# A helical minibinder against Massilia MazG

Target, the NTP pyrophosphohydrolase MazG putative catalytic core domain-containing protein from Massilia: MSATNPHFMRIERAPYELGCLLRRLPRYLSDPALTDEQRDLASAAGDHANNYSTSLLAGLESLGRIIWSAALNDEEQVDRRDFADVGQMVATLATQLQYLDYLRGEVELHVHRDAKQGAAV

Starting minibinder, 63 residues: MSNLTPEERKERKAEEASRAFMITLSKIKKIARNSDGLTPKEALRAVAKLYREFMAEEDRILA

The predicted pose of the binder on its target:
């Protein structure tokens, strides 16, 4: 992580910034080697994906603790709709984590290919 | 500006919805810290309510 990367800003906007940065990268791996700016963009996208994934995992941990506590207390008084909604949220979290893992893989592929070429552009 | 393709508009809306989801998660993390003294059932109900509110907000964003 580099504190000097101009594209790793506004970390509170990580989901939005991740999408914006990915749209500025080449769509195909057969494109020329990344420029310095594109390398910085890819690095920032990876950092945003890591930050977003960390936030989702912390949320999932919190959610699991709340579910666990409620289940051990008195489940008969909990509205089944509330339980279903929370379960659906767990599924949504998992889906978002899978998508971020895919995006992280795309970013890493760009960075790995560029490093293998050893090109200074 | 507002000169986005239809695909870009859909992506921007999806990103905005993801941000709304992260705000919801932030509130849930606060509930898990239990600074407000909720019982376990009250905490689960609060989480369910927050998620239902997020689903309604998501519908408005993606409409």

## The site

The binder lays two helices against a mostly helical target surface. In the middle, binder Phe21, Leu25 and Ile28 from helix 1 and Leu44 and Val47 from helix 2 cover a hydrophobic patch that includes target Leu56, Ile66, Val86, Met89 and Leu93. On one flank, binder Glu11 and Glu15 pair with target Arg23. On the other, binder Arg52 pairs with target Asp82 and Asp85.

All structures and outcomes here are computed predictions rather than measurements, and real binding may differ. Each mutant carries one swap in the binder and is compared with the reference, the best design so far, from which it is made.

## The hydrophobic middle

Val47 to Ile ranks lower than the starting design. In the reference, this helix 2 valine rests against target Ile66 and Val86. The mutant cannot be placed reliably on the target, so its contacts are unknown. Isoleucine adds only a methylene group, which suggests that there is little spare room here.

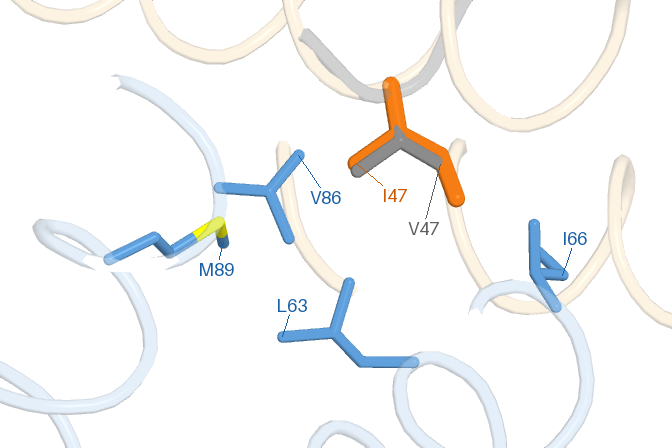
Binder Val47 to Ile, with the old side chain in gray, the new one in orange, and target Leu63, Ile66, Val86 and Met89 in blue. In every panel, a dashed line is a polar contact in that particular model; only those that persist from model to model count as bonds in the text.

Leu25 to Gly is predicted to destabilize the complex. The leucine reaches from helix 1 to target Leu56, Gly59 and Leu93, and without it the binding arrangement becomes uncertain. Glycine offers no side chain to cover the patch and also tends to weaken helices, so either effect could contribute.

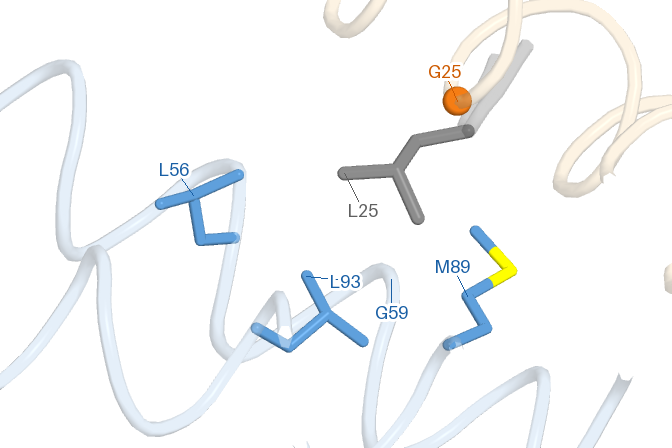
Binder Leu25 to Gly, beside target Leu56, Gly59, Met89 and Leu93.

Thr24 to Phe scores below the reference, which is still the starting design. The threonine, on helix 1, only grazes target Met89. An aromatic ring can pair well with methionine, but this mutant yields no dependable model of the complex. The ring may be too bulky for the position, though there are no new contacts to confirm it.

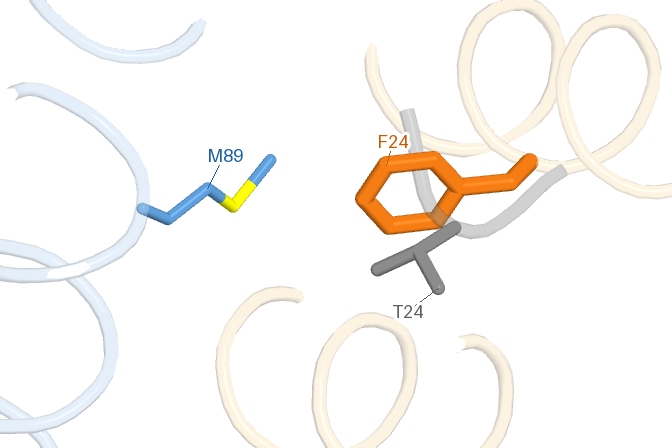
Binder Thr24 to Phe, beside target Met89.

## The flanks of the interface

Arg19 to Met ranks far higher and becomes the new reference. The arginine on helix 1 has no consistent partner, whereas methionine lies against target Arg13, Pro15 and Tyr16. Binder Glu15 and Ser18 also gain contact with target Pro15, although binder Arg12 comes close to the like charge of target Arg23. A flexible, nonpolar side chain probably suits the proline and tyrosine rings, and it avoids putting a positive charge near target Arg13.

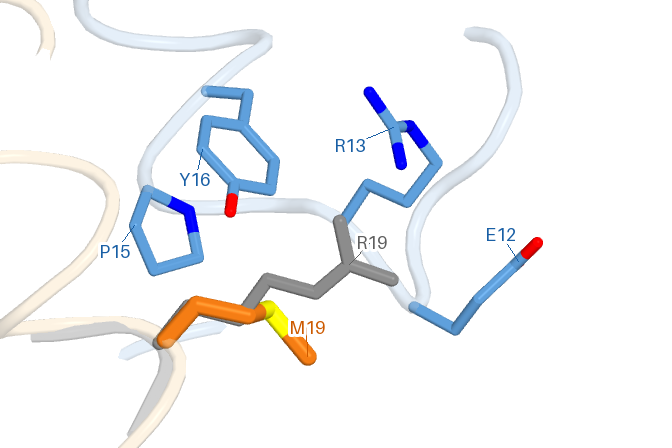
Binder Arg19 to Met, with target Glu12, Arg13, Pro15 and Tyr16.

Tyr51 to Phe leaves the ranking essentially unchanged and is not kept. On helix 2, the tyrosine sits against target Asp85, Gln88 and Met89 and hydrogen-bonds to target Thr92. Phenylalanine preserves the packing but lacks the hydroxyl, so that hydrogen bond appears to add little.

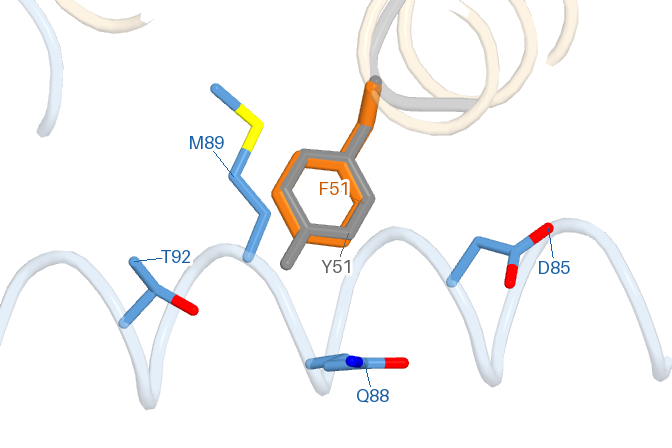
Binder Tyr51 to Phe, with target Asp85, Gln88, Met89 and Thr92.

Met55 to Leu is expected neither to help nor to hurt, and methionine stays. Farther along helix 2, it brushes target Asp85 and Gln88, while leucine makes no lasting contact. There seems to be little to lose from so light a touch.

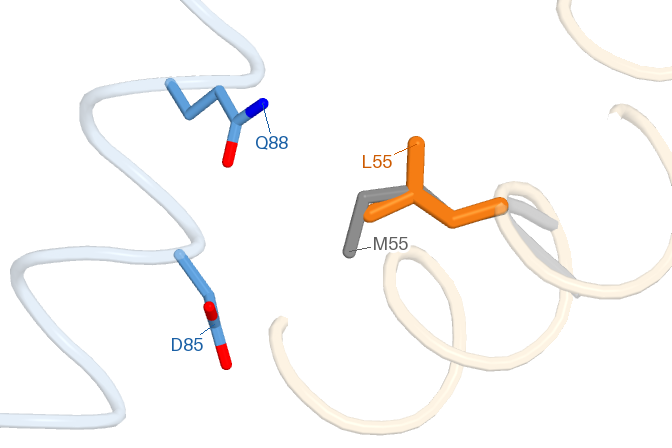
Binder Met55 to Leu, near target Asp85 and Gln88.

Glu15 to Met is expected to reduce affinity. The helix 1 glutamate touches target Pro15 and Tyr16 and forms a salt bridge with target Arg23. Methionine lies against target Tyr16 and Gly19 but cannot pair with the charge. Elsewhere, binder Met22 gains target Ser55, binder Pro40 loses target Asn73, and binder Arg12 is no longer close to target Arg23. The missing salt bridge is the likeliest cost.

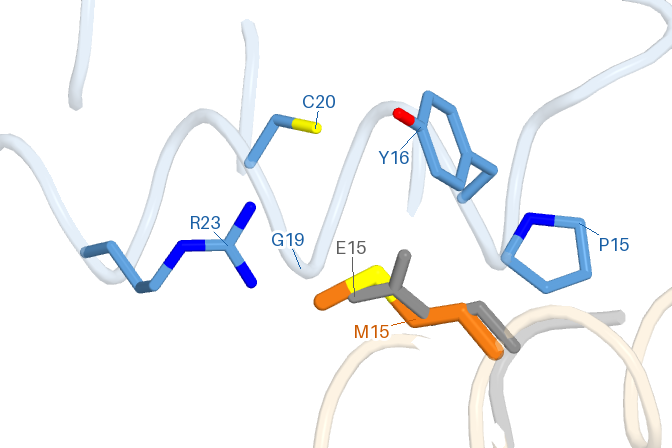
Binder Glu15 to Met, with target Pro15, Tyr16, Gly19 and Arg23.

## The face of helix 2

Val47 to Ala scores above the reference and is carried forward alongside Met19. Where valine presses on target Ile66 and Val86, alanine only skims these residues and target Leu63. Binder Leu44 also loses contact with target Ile67. Thinner contacts do not by themselves explain a gain, but the order of alanine, then valine, then isoleucine suggests that a small side chain lets the helix settle more comfortably. Alanine also favors helices more than the two beta-branched residues do.

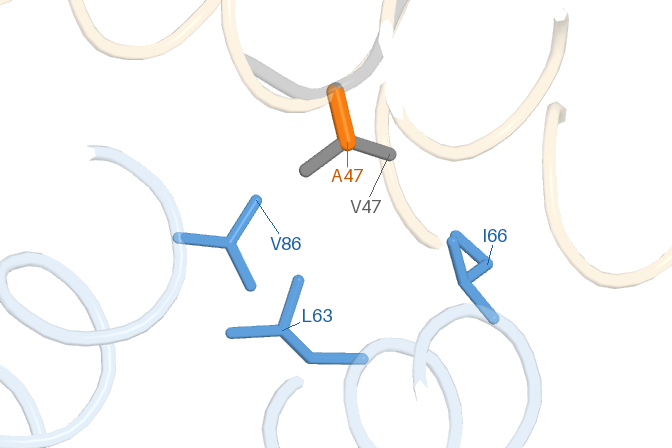
Binder Val47 to Ala, facing target Leu63, Ile66 and Val86.

Tyr51 to Ser is predicted to stabilize the complex, and it joins Met19 and Ala47 in the reference. Serine gives up the tyrosine's contacts with target Gln88 and Thr92, still touches target Asp85 and Met89, and hydrogen-bonds to the backbone of Asp85. New packing appears between binder Thr24 and target Met89, binder Ala47 and target Ile66, and binder Arg12 and target Arg23, while binder Arg45 loses its packing against target Asp82. The benefit may come from the backbone hydrogen bond, from a closer fit once the ring is gone, or from both.

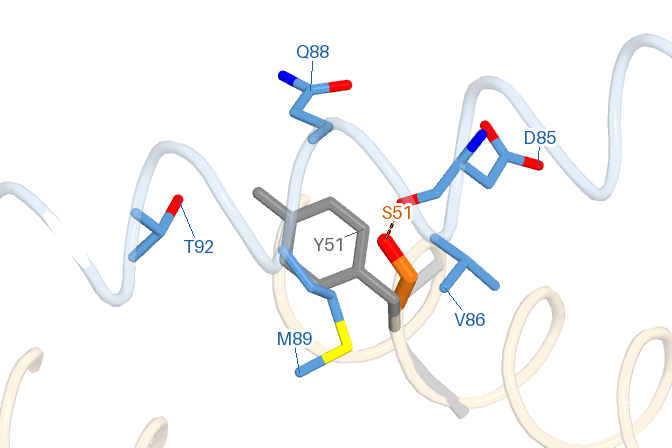
Binder Tyr51 to Ser, with target Asp85, Val86, Gln88, Met89 and Thr92.

With Ser51 to Phe, the design ranks lower, so serine stays. The ring reaches target Gln88 as well as Asp85 and Met89, but the backbone hydrogen bond is gone. Binder Thr24 loses target Met89 and binder Met55 loses target Gln88, while binder Arg45 again leans on target Asp82. This agrees with the earlier tie between tyrosine and phenylalanine: either ring seems less suitable here than a small hydrogen-bonding side chain.

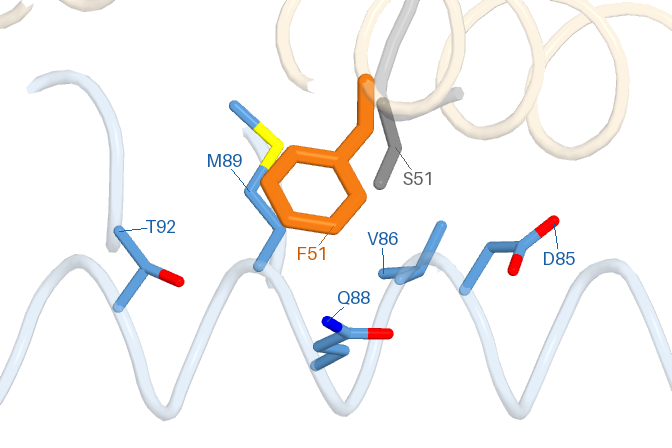
Binder Ser51 to Phe, with target Asp85, Val86, Gln88, Met89 and Thr92.

Arg45 to His scores about level with the reference and is not adopted. The arginine's salt bridge to target Asp82 gives way to a hydrogen bond and packing with the same aspartate. One polar contact apparently stands in for the other.

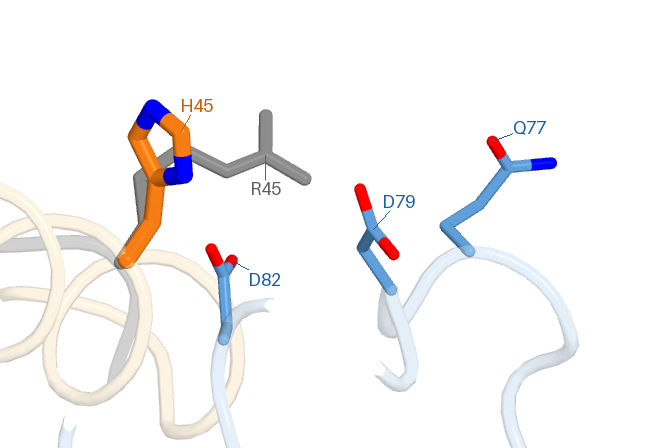
Binder Arg45 to His, near target Gln77, Asp79 and Asp82.

## The central patch and the length of helix 1

Ile28 to Leu ranks far lower. Isoleucine on helix 1 spans target Leu63 and Met89, whereas leucine keeps Leu63 but trades Met89 for target Gly59 and Ser62. Contacts also change farther along the helix: binder Glu15 switches its salt bridge from target Arg23 to target Arg13, binder Arg12 leaves target Arg23, and binder Ala14 meets target Tyr16. The two side chains are isomers, so the large penalty probably reflects shape, with the different branching shifting how helix 1 sits.

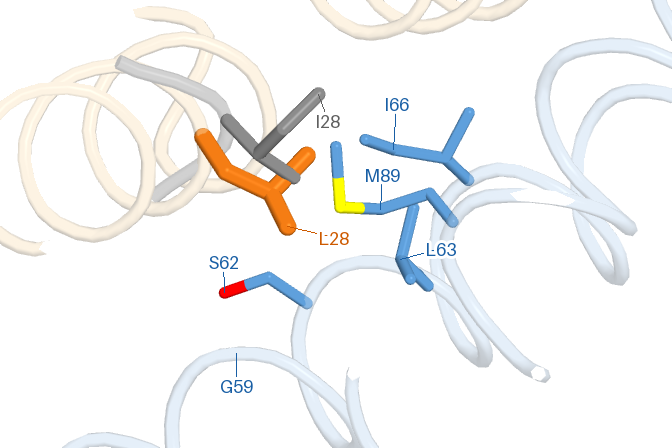
Binder Ile28 to Leu, among target Gly59, Ser62, Leu63, Ile66 and Met89.

Ala47 to Ser makes no appreciable difference to the ranking, and the reference keeps alanine. From helix 2, both side chains touch target Ile66. Together with the results for valine and isoleucine, this suggests that small size matters more here than strictly nonpolar chemistry.

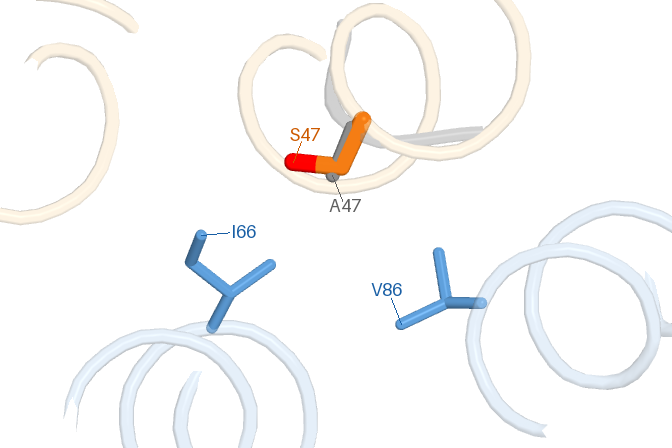
Binder Ala47 to Ser, facing target Ile66 and Val86.

Leu25 to Ser is expected to hurt binding. In place of leucine's packing against target Leu56, Gly59 and Leu93, serine hydrogen-bonds to the backbone of target Ser55 and Gly59. Binder Ser18 gains target Tyr52 and binder Ile28 gains target Ser62, but binder Lys29 loses its hydrogen bonds to target Ser55 and its contact with target Ala58. As with glycine, the probable cost is lost hydrophobic cover, which the new polar contacts do not seem to repay.

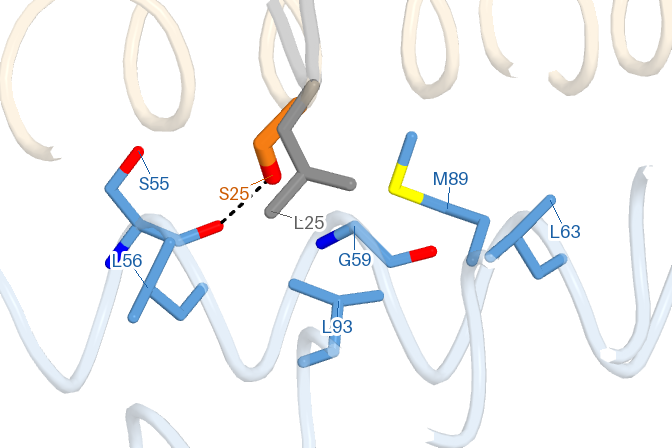
Binder Leu25 to Ser, with target Ser55, Leu56, Gly59 and Leu93.

Met22 to His ranks about even with the reference, so methionine remains. Both side chains fit against target Pro15 and Tyr52, and histidine adds a hydrogen bond to the backbone of target Glu12. That bond may do no more than offset the cost of taking a polar ring out of water.

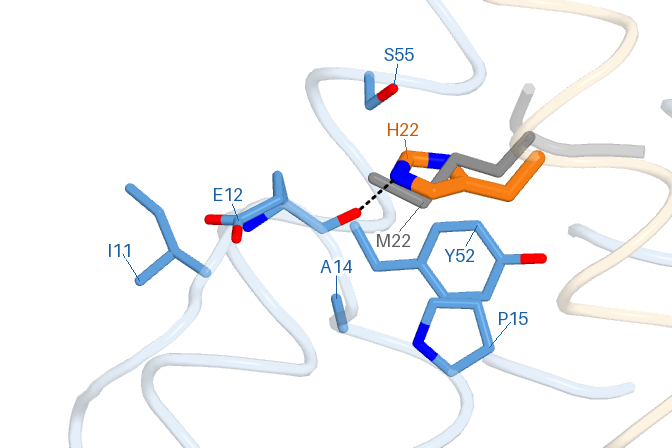
Binder Met22 to His, with target Glu12, Pro15, Tyr52 and Ser55.

The Glu15 to Asn mutant scores below the reference. Asparagine touches target Pro15 and Tyr16 but gives up the salt bridge to target Arg23. Binder Glu11 takes up a salt bridge with that arginine and binder Arg12 moves away from it, yet this does not restore the ranking. Since both neutral replacements fall short, a negative charge at binder position 15 itself appears to matter.

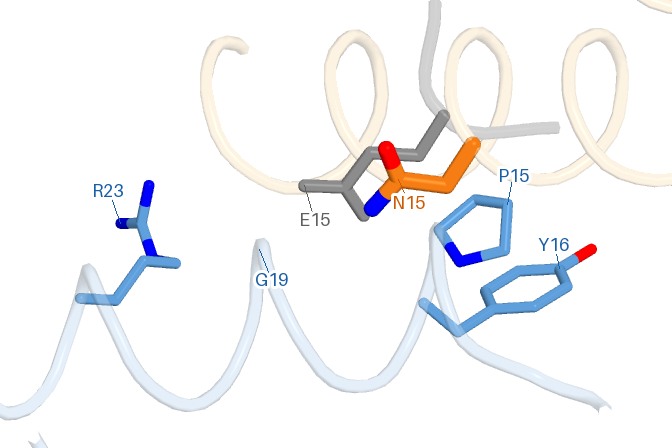
Binder Glu15 to Asn, with target Pro15, Tyr16, Gly19 and Arg23.

Ile28 to Arg is predicted to destabilize the complex severely. Isoleucine nestles against target Leu63 and Met89, while the arginine mutant has no trustworthy placement from which to read contacts. A long, charged side chain is probably a poor match for a nonpolar spot where even leucine fares badly.

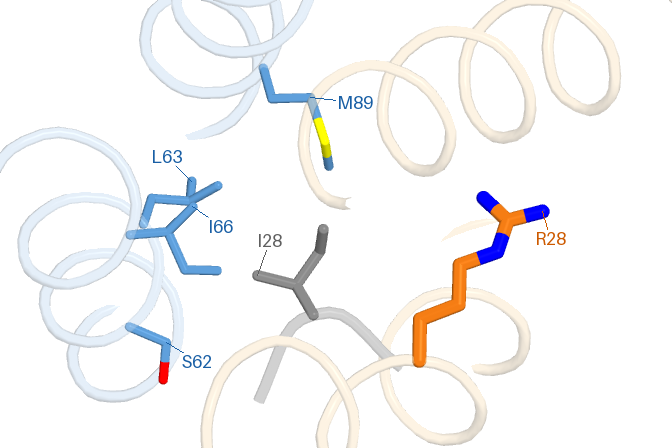
Binder Ile28 to Arg, laid onto the reference's pose, with target Ser62, Leu63, Ile66 and Met89.

## The whole interface

The best design overall carries Arg19 to Met, Val47 to Ala and Tyr51 to Ser. It ranks far higher than the start, and its interface is predicted with confidence.

Final sequence: MSNLTPEERKERKAEEASMAFMITLSKIKKIARNSDGLTPKEALRAAAKLSREFMAEEDRILA

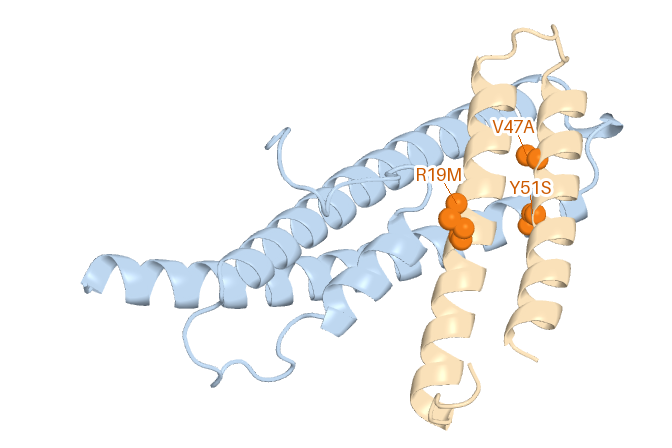
The final complex, with the target in pale blue, the binder in pale orange, and the changed binder side chains Met19, Ala47 and Ser51 as orange spheres.

## What this target wants from a binder

The predictions favor a closely fitted hydrophobic middle. Binder Leu25 covers target Leu56, Gly59 and Leu93, and binder Ile28 bridges target Leu63 and Met89, where its particular branching appears important. Binder Phe21 and Leu44 also make broad contacts, though no mutant tests them. On the helix 1 flank, the favored residues are methionine at binder position 19, against target Arg13 and Pro15, which gives the largest single predicted gain, and glutamate at binder position 15, paired with target Arg23.

On binder helix 2, the predictions favor small side chains at two places: alanine or serine at position 47, against target Ile66, and serine at position 51, bonded to the backbone of target Asp85. Binder positions 22, 45 and 55 each tolerate the one alternative tried, without benefit.

The binder changes that the predictions disfavor are a large ring at 24 or 51, a beta-branched side chain at 47, a very small residue at 25, leucine or arginine at 28, and loss of the negative charge at 15. An added hydrogen bond is not by itself expected to enhance affinity, especially when it comes at the expense of hydrophobic packing.